# Fitting a nanobody to the acidic face of a barstar-like protein

Let's begin with one aspartate. It sits on a helix in the middle of our binding site, where two loops of the starting nanobody converge on it. It belongs to our target, a barstar (barnase inhibitor) domain-containing protein from *Nocardioides zeae*.

Here is the target: MSAETTRVDVDASSWNDLDDALAGIARVLRFPDYFGGNLDALVDCLRDIVDGEGGIDLRSRALAVHVRGYRGFAARSTGPAARLEAVLADASSEAAAEGFALTWDLDGRAPMGGGGQ

And here is the starting nanobody: QVQLVESGGGLVQAGGSLRLACIASGRGFRPLGMAWFRQAPGKEREFVAAITRYDGDTYYGESVKGRFTISRDNAKNTVYLQMNRLKPEDTAVYFCAATLRSSTLLYLPEIYDFWGQGTQVTVSS

Predicted structure:
């Protein structure tokens, strides 16, 4: 009836560093084989999804990503987690400006943006 | 609404150094991909250096590679261009440019949405 939002699950339980996180997100969101494995490449691939050019089938202009086990990763790799969350928050803001609802659920919370950084 | 203001230009003798700064304001909290371009009288703008938005990777034009270094201080919303071993052919107006895009074509002026007014660098022989 109103199940318009595509929802995906990402397992972060084995993530120890930023490379693990980028690889895990890339796999579930079906980033192309040429994915560069860095934060700028992540933004490019998320923008492709928002533009309808990604490898994932969307039911609407919305994507909800649930990252389970994220709390452990954030504790093991605080700096990289903060950098990732700033990017995820920026990507959601940019998507919203284009009329696309990109949301992240990190063990029950949204990404913490970088603030004035 | 991003404003870019360059500073640090001036007159310097060949072999000398200058450090340019570009302060970004008016946009809030998100980092930008940043670049320096230069333009000598009667010539087209030339790519000098760029730094990527999130990873901070750097790229240089062939004529400045090894002599110039681009860097960024996110706390001050400022990007720098350290120019060493300056030559008379480096004389130009230097422009700061910024983009919200993550692009591999950082040498192209067309990808930059925001531009500063420029700062004059003059290298005397």

Every structure we discuss is a computational prediction, and every outcome comes from scoring its interface, not from a measurement. Numbering is sequential along each chain, with no antibody scheme.

Our aspartate is the target's D40, which meets the binder's Y54 and D55 in CDR2 and S102 in CDR3. Further along, binder R30 and R53 form salt bridges with target E94. This design is the current lead as we begin.

## Trial 1: T104D

We first put an aspartate into CDR3, and T104D is predicted to be harmless, with no real gain. Neither side chain makes a lasting contact with the target, which probably explains the indifference. Binder R30 picks up some packing against target E94, but we keep the current lead.

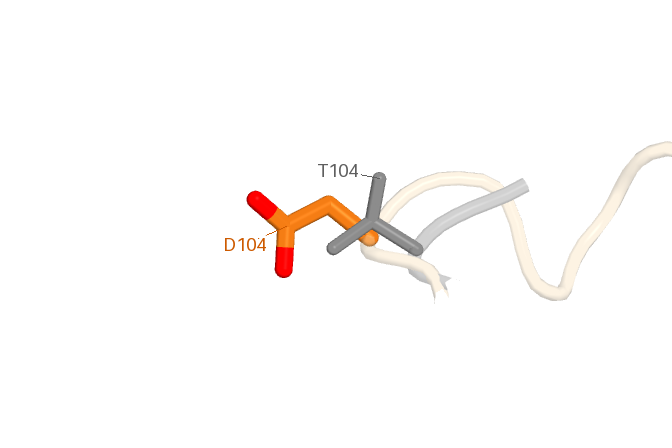
T104D, with the old side chain gray and the new one orange; target residues, blue in close-ups, are too distant to appear. Throughout, dashed lines are the polar contacts of just the one model drawn; only those that persist from model to model count as bonds in the text.

## Trial 2: D55Y

In CDR2, D55Y is disfavored by the calculation. The binder's aspartate lies against target N38, L39 and D40, hydrogen bonding to the backbone of the last two. With tyrosine, the complex cannot be modelled reliably. A bulky ring may be a poor substitute for a small hydrogen-bond acceptor here.

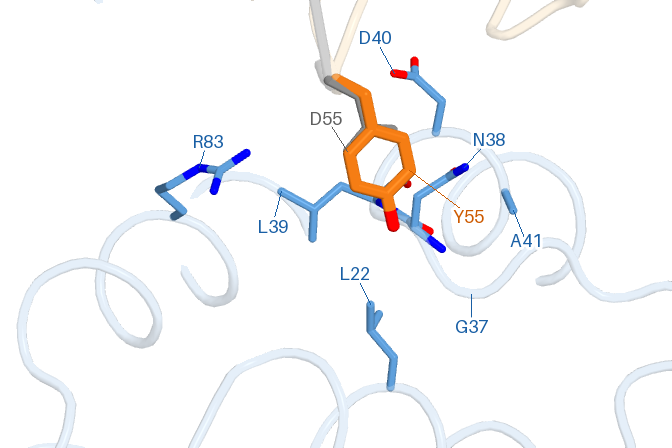
D55Y laid onto the earlier pose, near target N38, L39, D40 and R83.

## Trial 3: Y54L

Next door, Y54L is inferior by the score. The binder's tyrosine rests against target D40, V43 and V87 and hydrogen bonds to D90. Leucine yields no trustworthy placement. It is still hydrophobic, but presumably lacks the reach and polar tip to do both jobs.

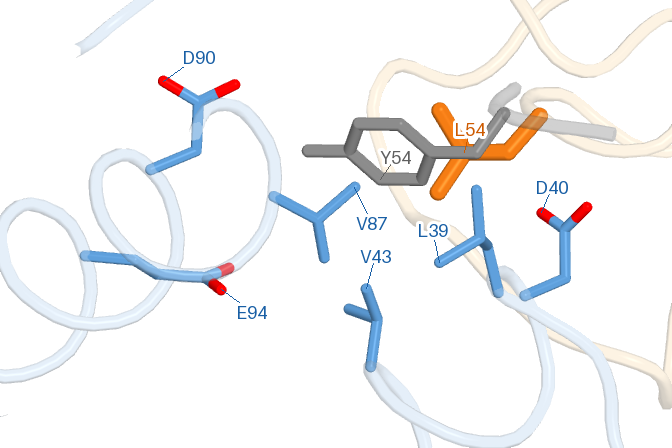
Y54L among target D40, V43, V87 and D90.

## Trial 4: Y54H

What about another ring? Y54H is predicted to be harmful, and the binder's position becomes uncertain. Histidine can hydrogen bond, but being shorter and more polar, it may struggle to cover the target's valines while reaching D90.

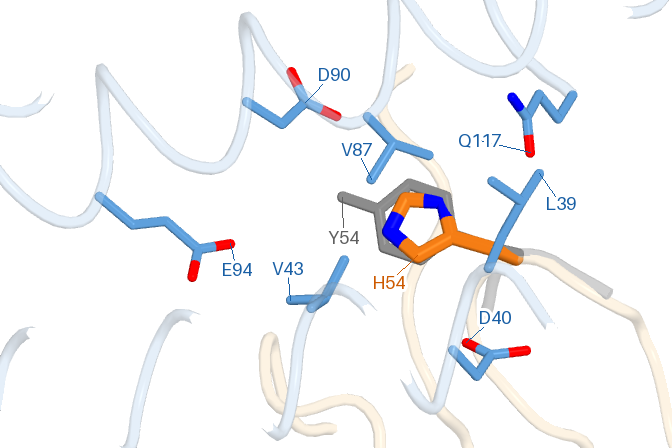
Y54H with target L39, V43, V87 and D90.

## Trial 5: Y54D

The calculation also disfavors Y54D. We get no dependable new contacts, but the old ones suggest a reason: this mutation would put a negative charge beside the target's valines and between its acidic D40 and D90.

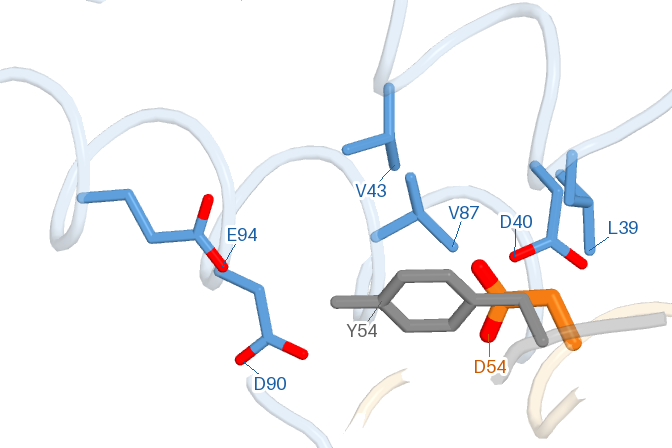
Y54D superimposed on the earlier pose, beside target D40, V43, V87 and D90.

## Trial 6: D55E

Now we lengthen the neighboring acid by one carbon, and D55E is superior by the score. Glutamate keeps the hydrogen bond to the backbone of target L39 and gains a salt bridge with target R83. It gives up the packing against L39 and the bond to D40's backbone, while binder L100 loses its backbone hydrogen bond to target R47.

Notice that the like charge of target D40 is still close by. Reaching R83 plausibly outweighs these costs, and we carry D55E forward in the current lead.

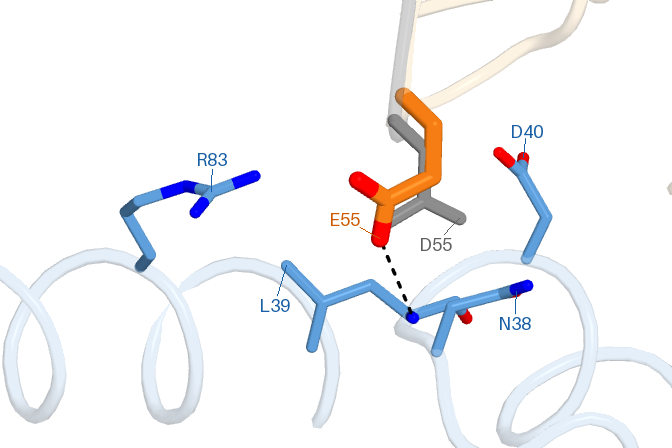
D55E with target N38, L39, D40 and R83.

## Trial 7: Y54F

Removing just the tyrosine's hydroxyl, with Y54F, is predicted to be harmful. The ring still lies against target L39, D40, V43 and V87, but now touches D90 without hydrogen bonding to it. Elsewhere, binder R53 loses its salt bridge to target E94, although binder E55 no longer holds its charge near D40. This close comparison suggests that the hydroxyl itself matters.

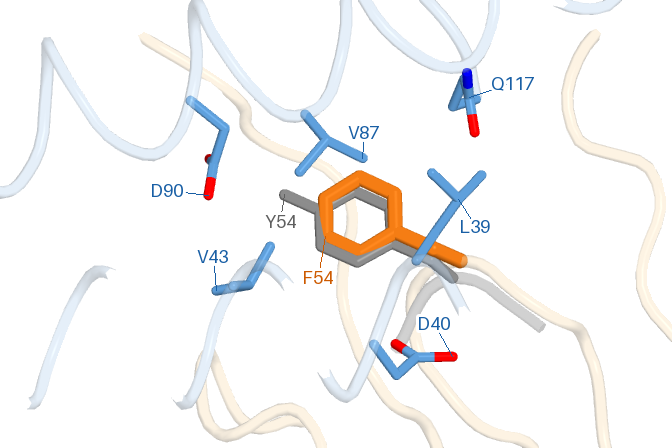
Y54F beside target L39, D40, V43, V87 and D90.

## Trial 8: Y54W

A larger aromatic, Y54W, is inferior to the current lead by the score. No convincing arrangement emerges. Tryptophan may be too broad for the space by target V43 and V87, and it has no hydroxyl to offer D90.

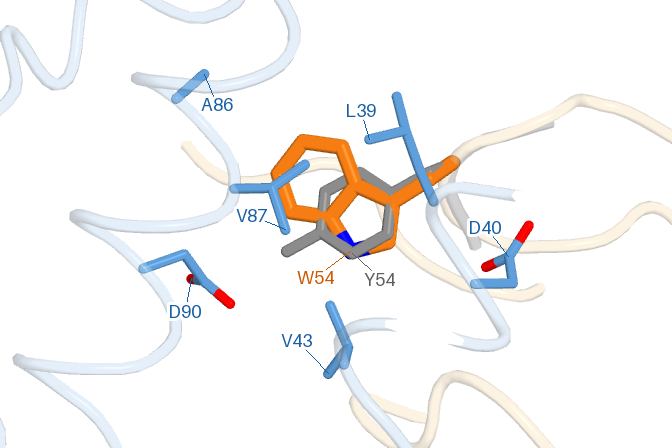
Y54W near target V43, A86, V87 and D90.

## Trial 9: Y54D

We return to Y54D, now alongside E55, and it is strongly disfavored by the calculation. The binder again has no reliable placement. The neighboring glutamate apparently cannot make up for losing the ring and its bond to target D90.

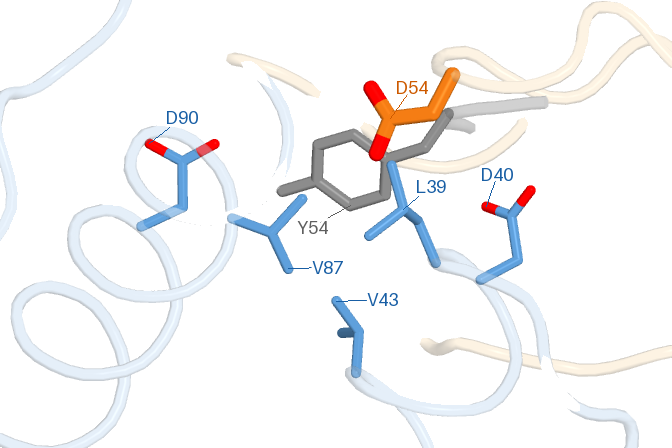
Y54D overlaid on the earlier pose, with target L39, D40, V43, V87 and D90.

## Trial 10: Y54N

The neutral counterpart, Y54N, is far inferior by the score. Its contacts cannot be assigned with confidence. Still, we can infer that charge is not the whole problem, since asparagine also gives up the tyrosine's broad surface against target L39, V43 and V87.

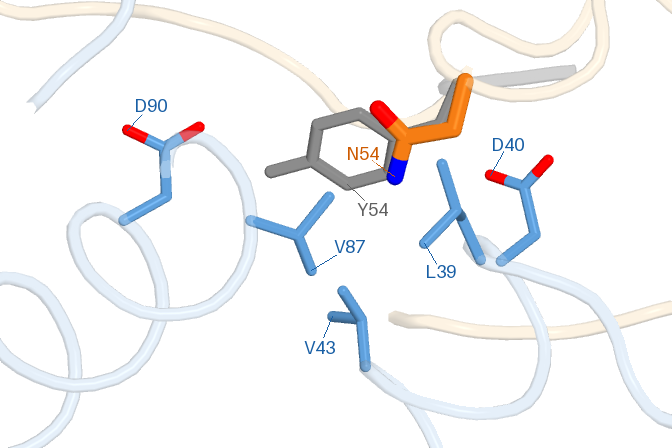
Y54N placed on the earlier pose, among target L39, V43, V87 and D90.

## Trial 11: Y54E

A longer acid, Y54E, is predicted to be very harmful, and leaves the docking unresolved. Glutamate finds a positive partner at binder position 55. One position over, it would likely face the target's hydrophobic patch and two carboxylates.

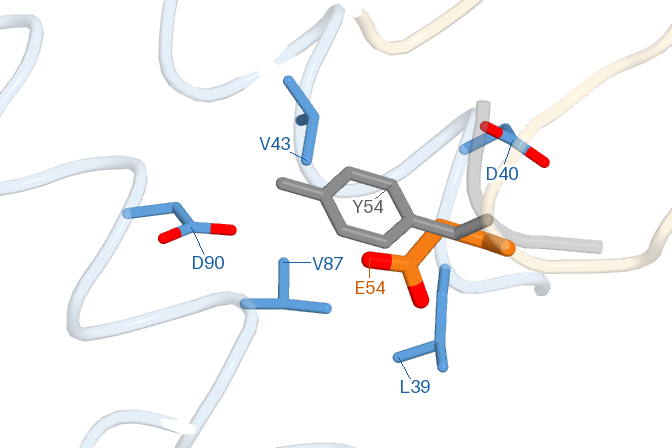
Y54E laid onto the earlier pose, near target D40, V43, V87 and D90.

## Trial 12: P31H

Over in CDR1, the calculation strongly disfavors P31H. Proline only grazes target D90, and the histidine variant cannot be placed with confidence, so the contacts don't explain this result. Perhaps proline's rigidity helps shape the loop.

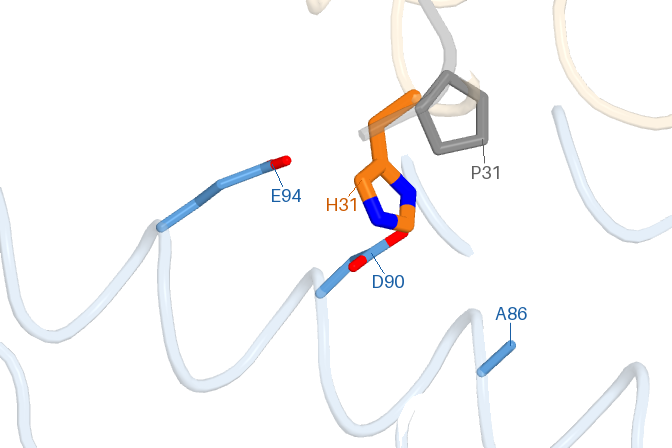
P31H superimposed on the earlier pose, beside target A86, D90 and E94.

## Trial 13: Y54S

Back in CDR2, Y54S is far inferior by the score, and no credible complex emerges. Serine has a hydroxyl, but without the ring it probably neither reaches target D90 nor covers the nearby valines.

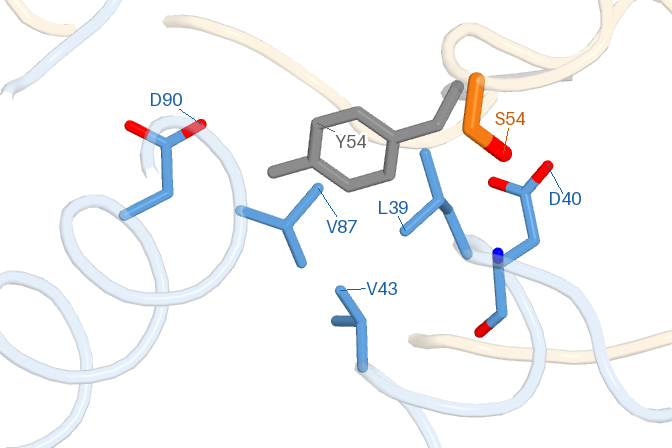
Y54S overlaid on the earlier pose, with target L39, V43, V87 and D90.

## Trial 14: S102Y

In CDR3, S102Y is predicted to be very helpful. Serine's contacts center on target D40, with a bond from its own backbone to D44. Tyrosine keeps that backbone bond, trades the hydrogen bonds with D40 for one with target N38, and spreads across N38, D40, A41 and D44.

The whole binder shifts, too. Its R30 gains hydrogen bonds with target R47 and the backbone of D90, and its L32 settles against target V43. Binder R53 loses the salt bridge to target E94 but escapes the like charge of R47, while binder E55 stops packing against D40. The gain may reflect both the ring's wider coverage and this new seating. The current lead becomes D55E+S102Y.

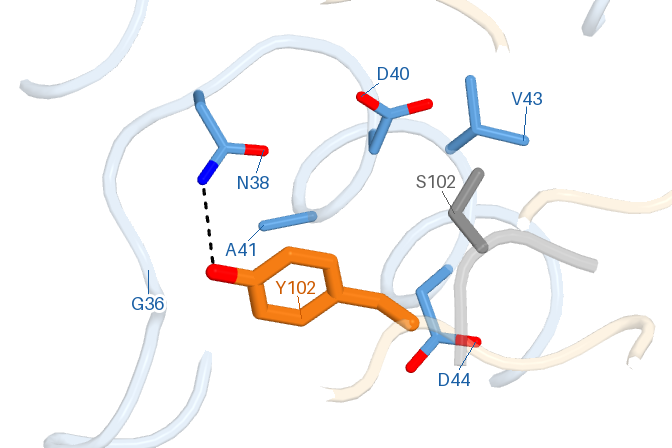
S102Y with target N38, D40, A41 and D44.

## Trial 15: Y54D

On this background we try Y54D again, and the calculation strongly disfavors it. Tyrosine touches target L39, D40, V43, V87 and Q117 and bonds to D90. Aspartate, in a shifted pose, merely brushes the target's R30. The binder's own R30 loses its bond to the backbone of D90, and binder L32 leaves target R47. The second tyrosine apparently cannot stand in for the first.

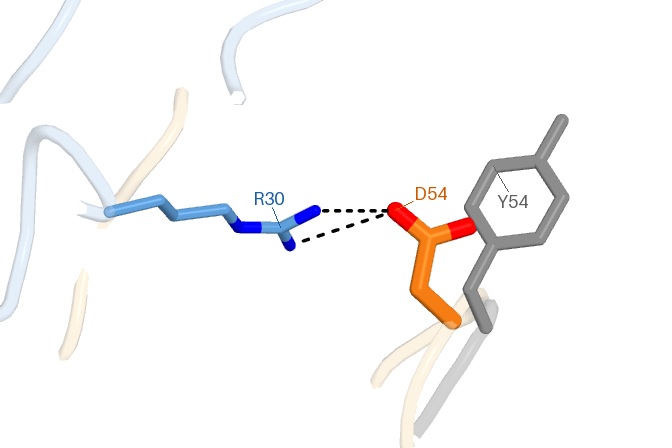
Y54D near target R30, with the old binder laid onto the new pose.

## Trial 16: L100F

The CDR3 mutation L100F is neither favored nor disfavored by the calculation. Both residues hydrogen bond to target R47 through their own backbone, which may be why the side chain matters little. Phenylalanine adds packing against R47 without a clear benefit, so the current lead keeps leucine.

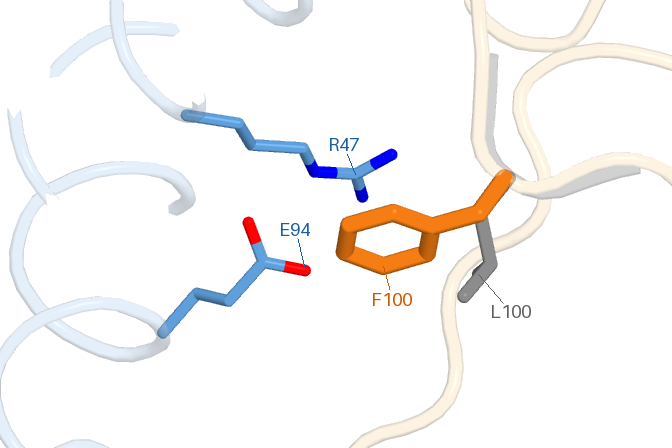
L100F beside target R47 and E94.

## Trial 17: Y54R

A positive charge in CDR2, Y54R, is predicted to be very harmful, and the binding arrangement is left uncertain. Although target D40 and D90 are nearby, a flexible, charged arginine probably cannot reproduce the tyrosine's fit against L39, V43 and V87.

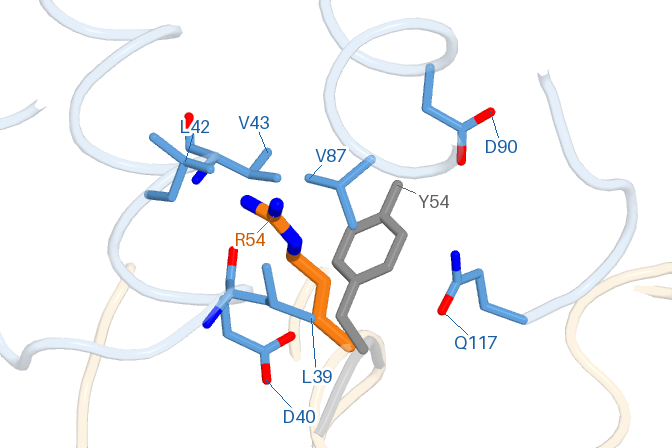
Y54R placed on the earlier pose, among target L39, D40, V43, V87 and D90.

## D55E+S102Y and what this target wants

Our best design is D55E+S102Y, far superior to the start by the score, with a confidently predicted interface.

Here is its sequence: QVQLVESGGGLVQAGGSLRLACIASGRGFRPLGMAWFRQAPGKEREFVAAITRYEGDTYYGESVKGRFTISRDNAKNTVYLQMNRLKPEDTAVYFCAATLRYSTLLYLPEIYDFWGQGTQVTVSS

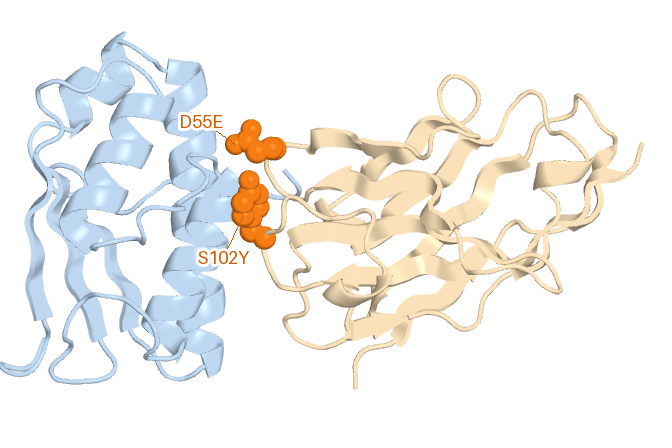
The whole final complex, with the target pale blue, the binder pale orange, and the side chains from D55E+S102Y as orange spheres.

So what do the predictions favor? First, tyrosine at binder position 54, with its ring against target L39, V43 and V87 and its hydroxyl toward D90. Second, glutamate at 55, long enough to reach target R83 while bonding to the backbone of L39. Third, tyrosine at 102, covering target N38, D40, A41 and D44.

Around this core, binder T52 and the backbone of R53 hydrogen bond to target D40, binder L32 lies against V43, D44 and R47, and binder R30 and R101 pair with the target's acids, R30 with D90 and R101 with D44 and D48. No mutation tests these supporting positions.

The mutations tried at binder positions 100 and 104 change little. The predictions argue against tyrosine at 55, histidine in place of P31, and every replacement tried for Y54. Even on this acidic surface, they favor matching each side chain to its immediate neighbors over simply adding positive charge.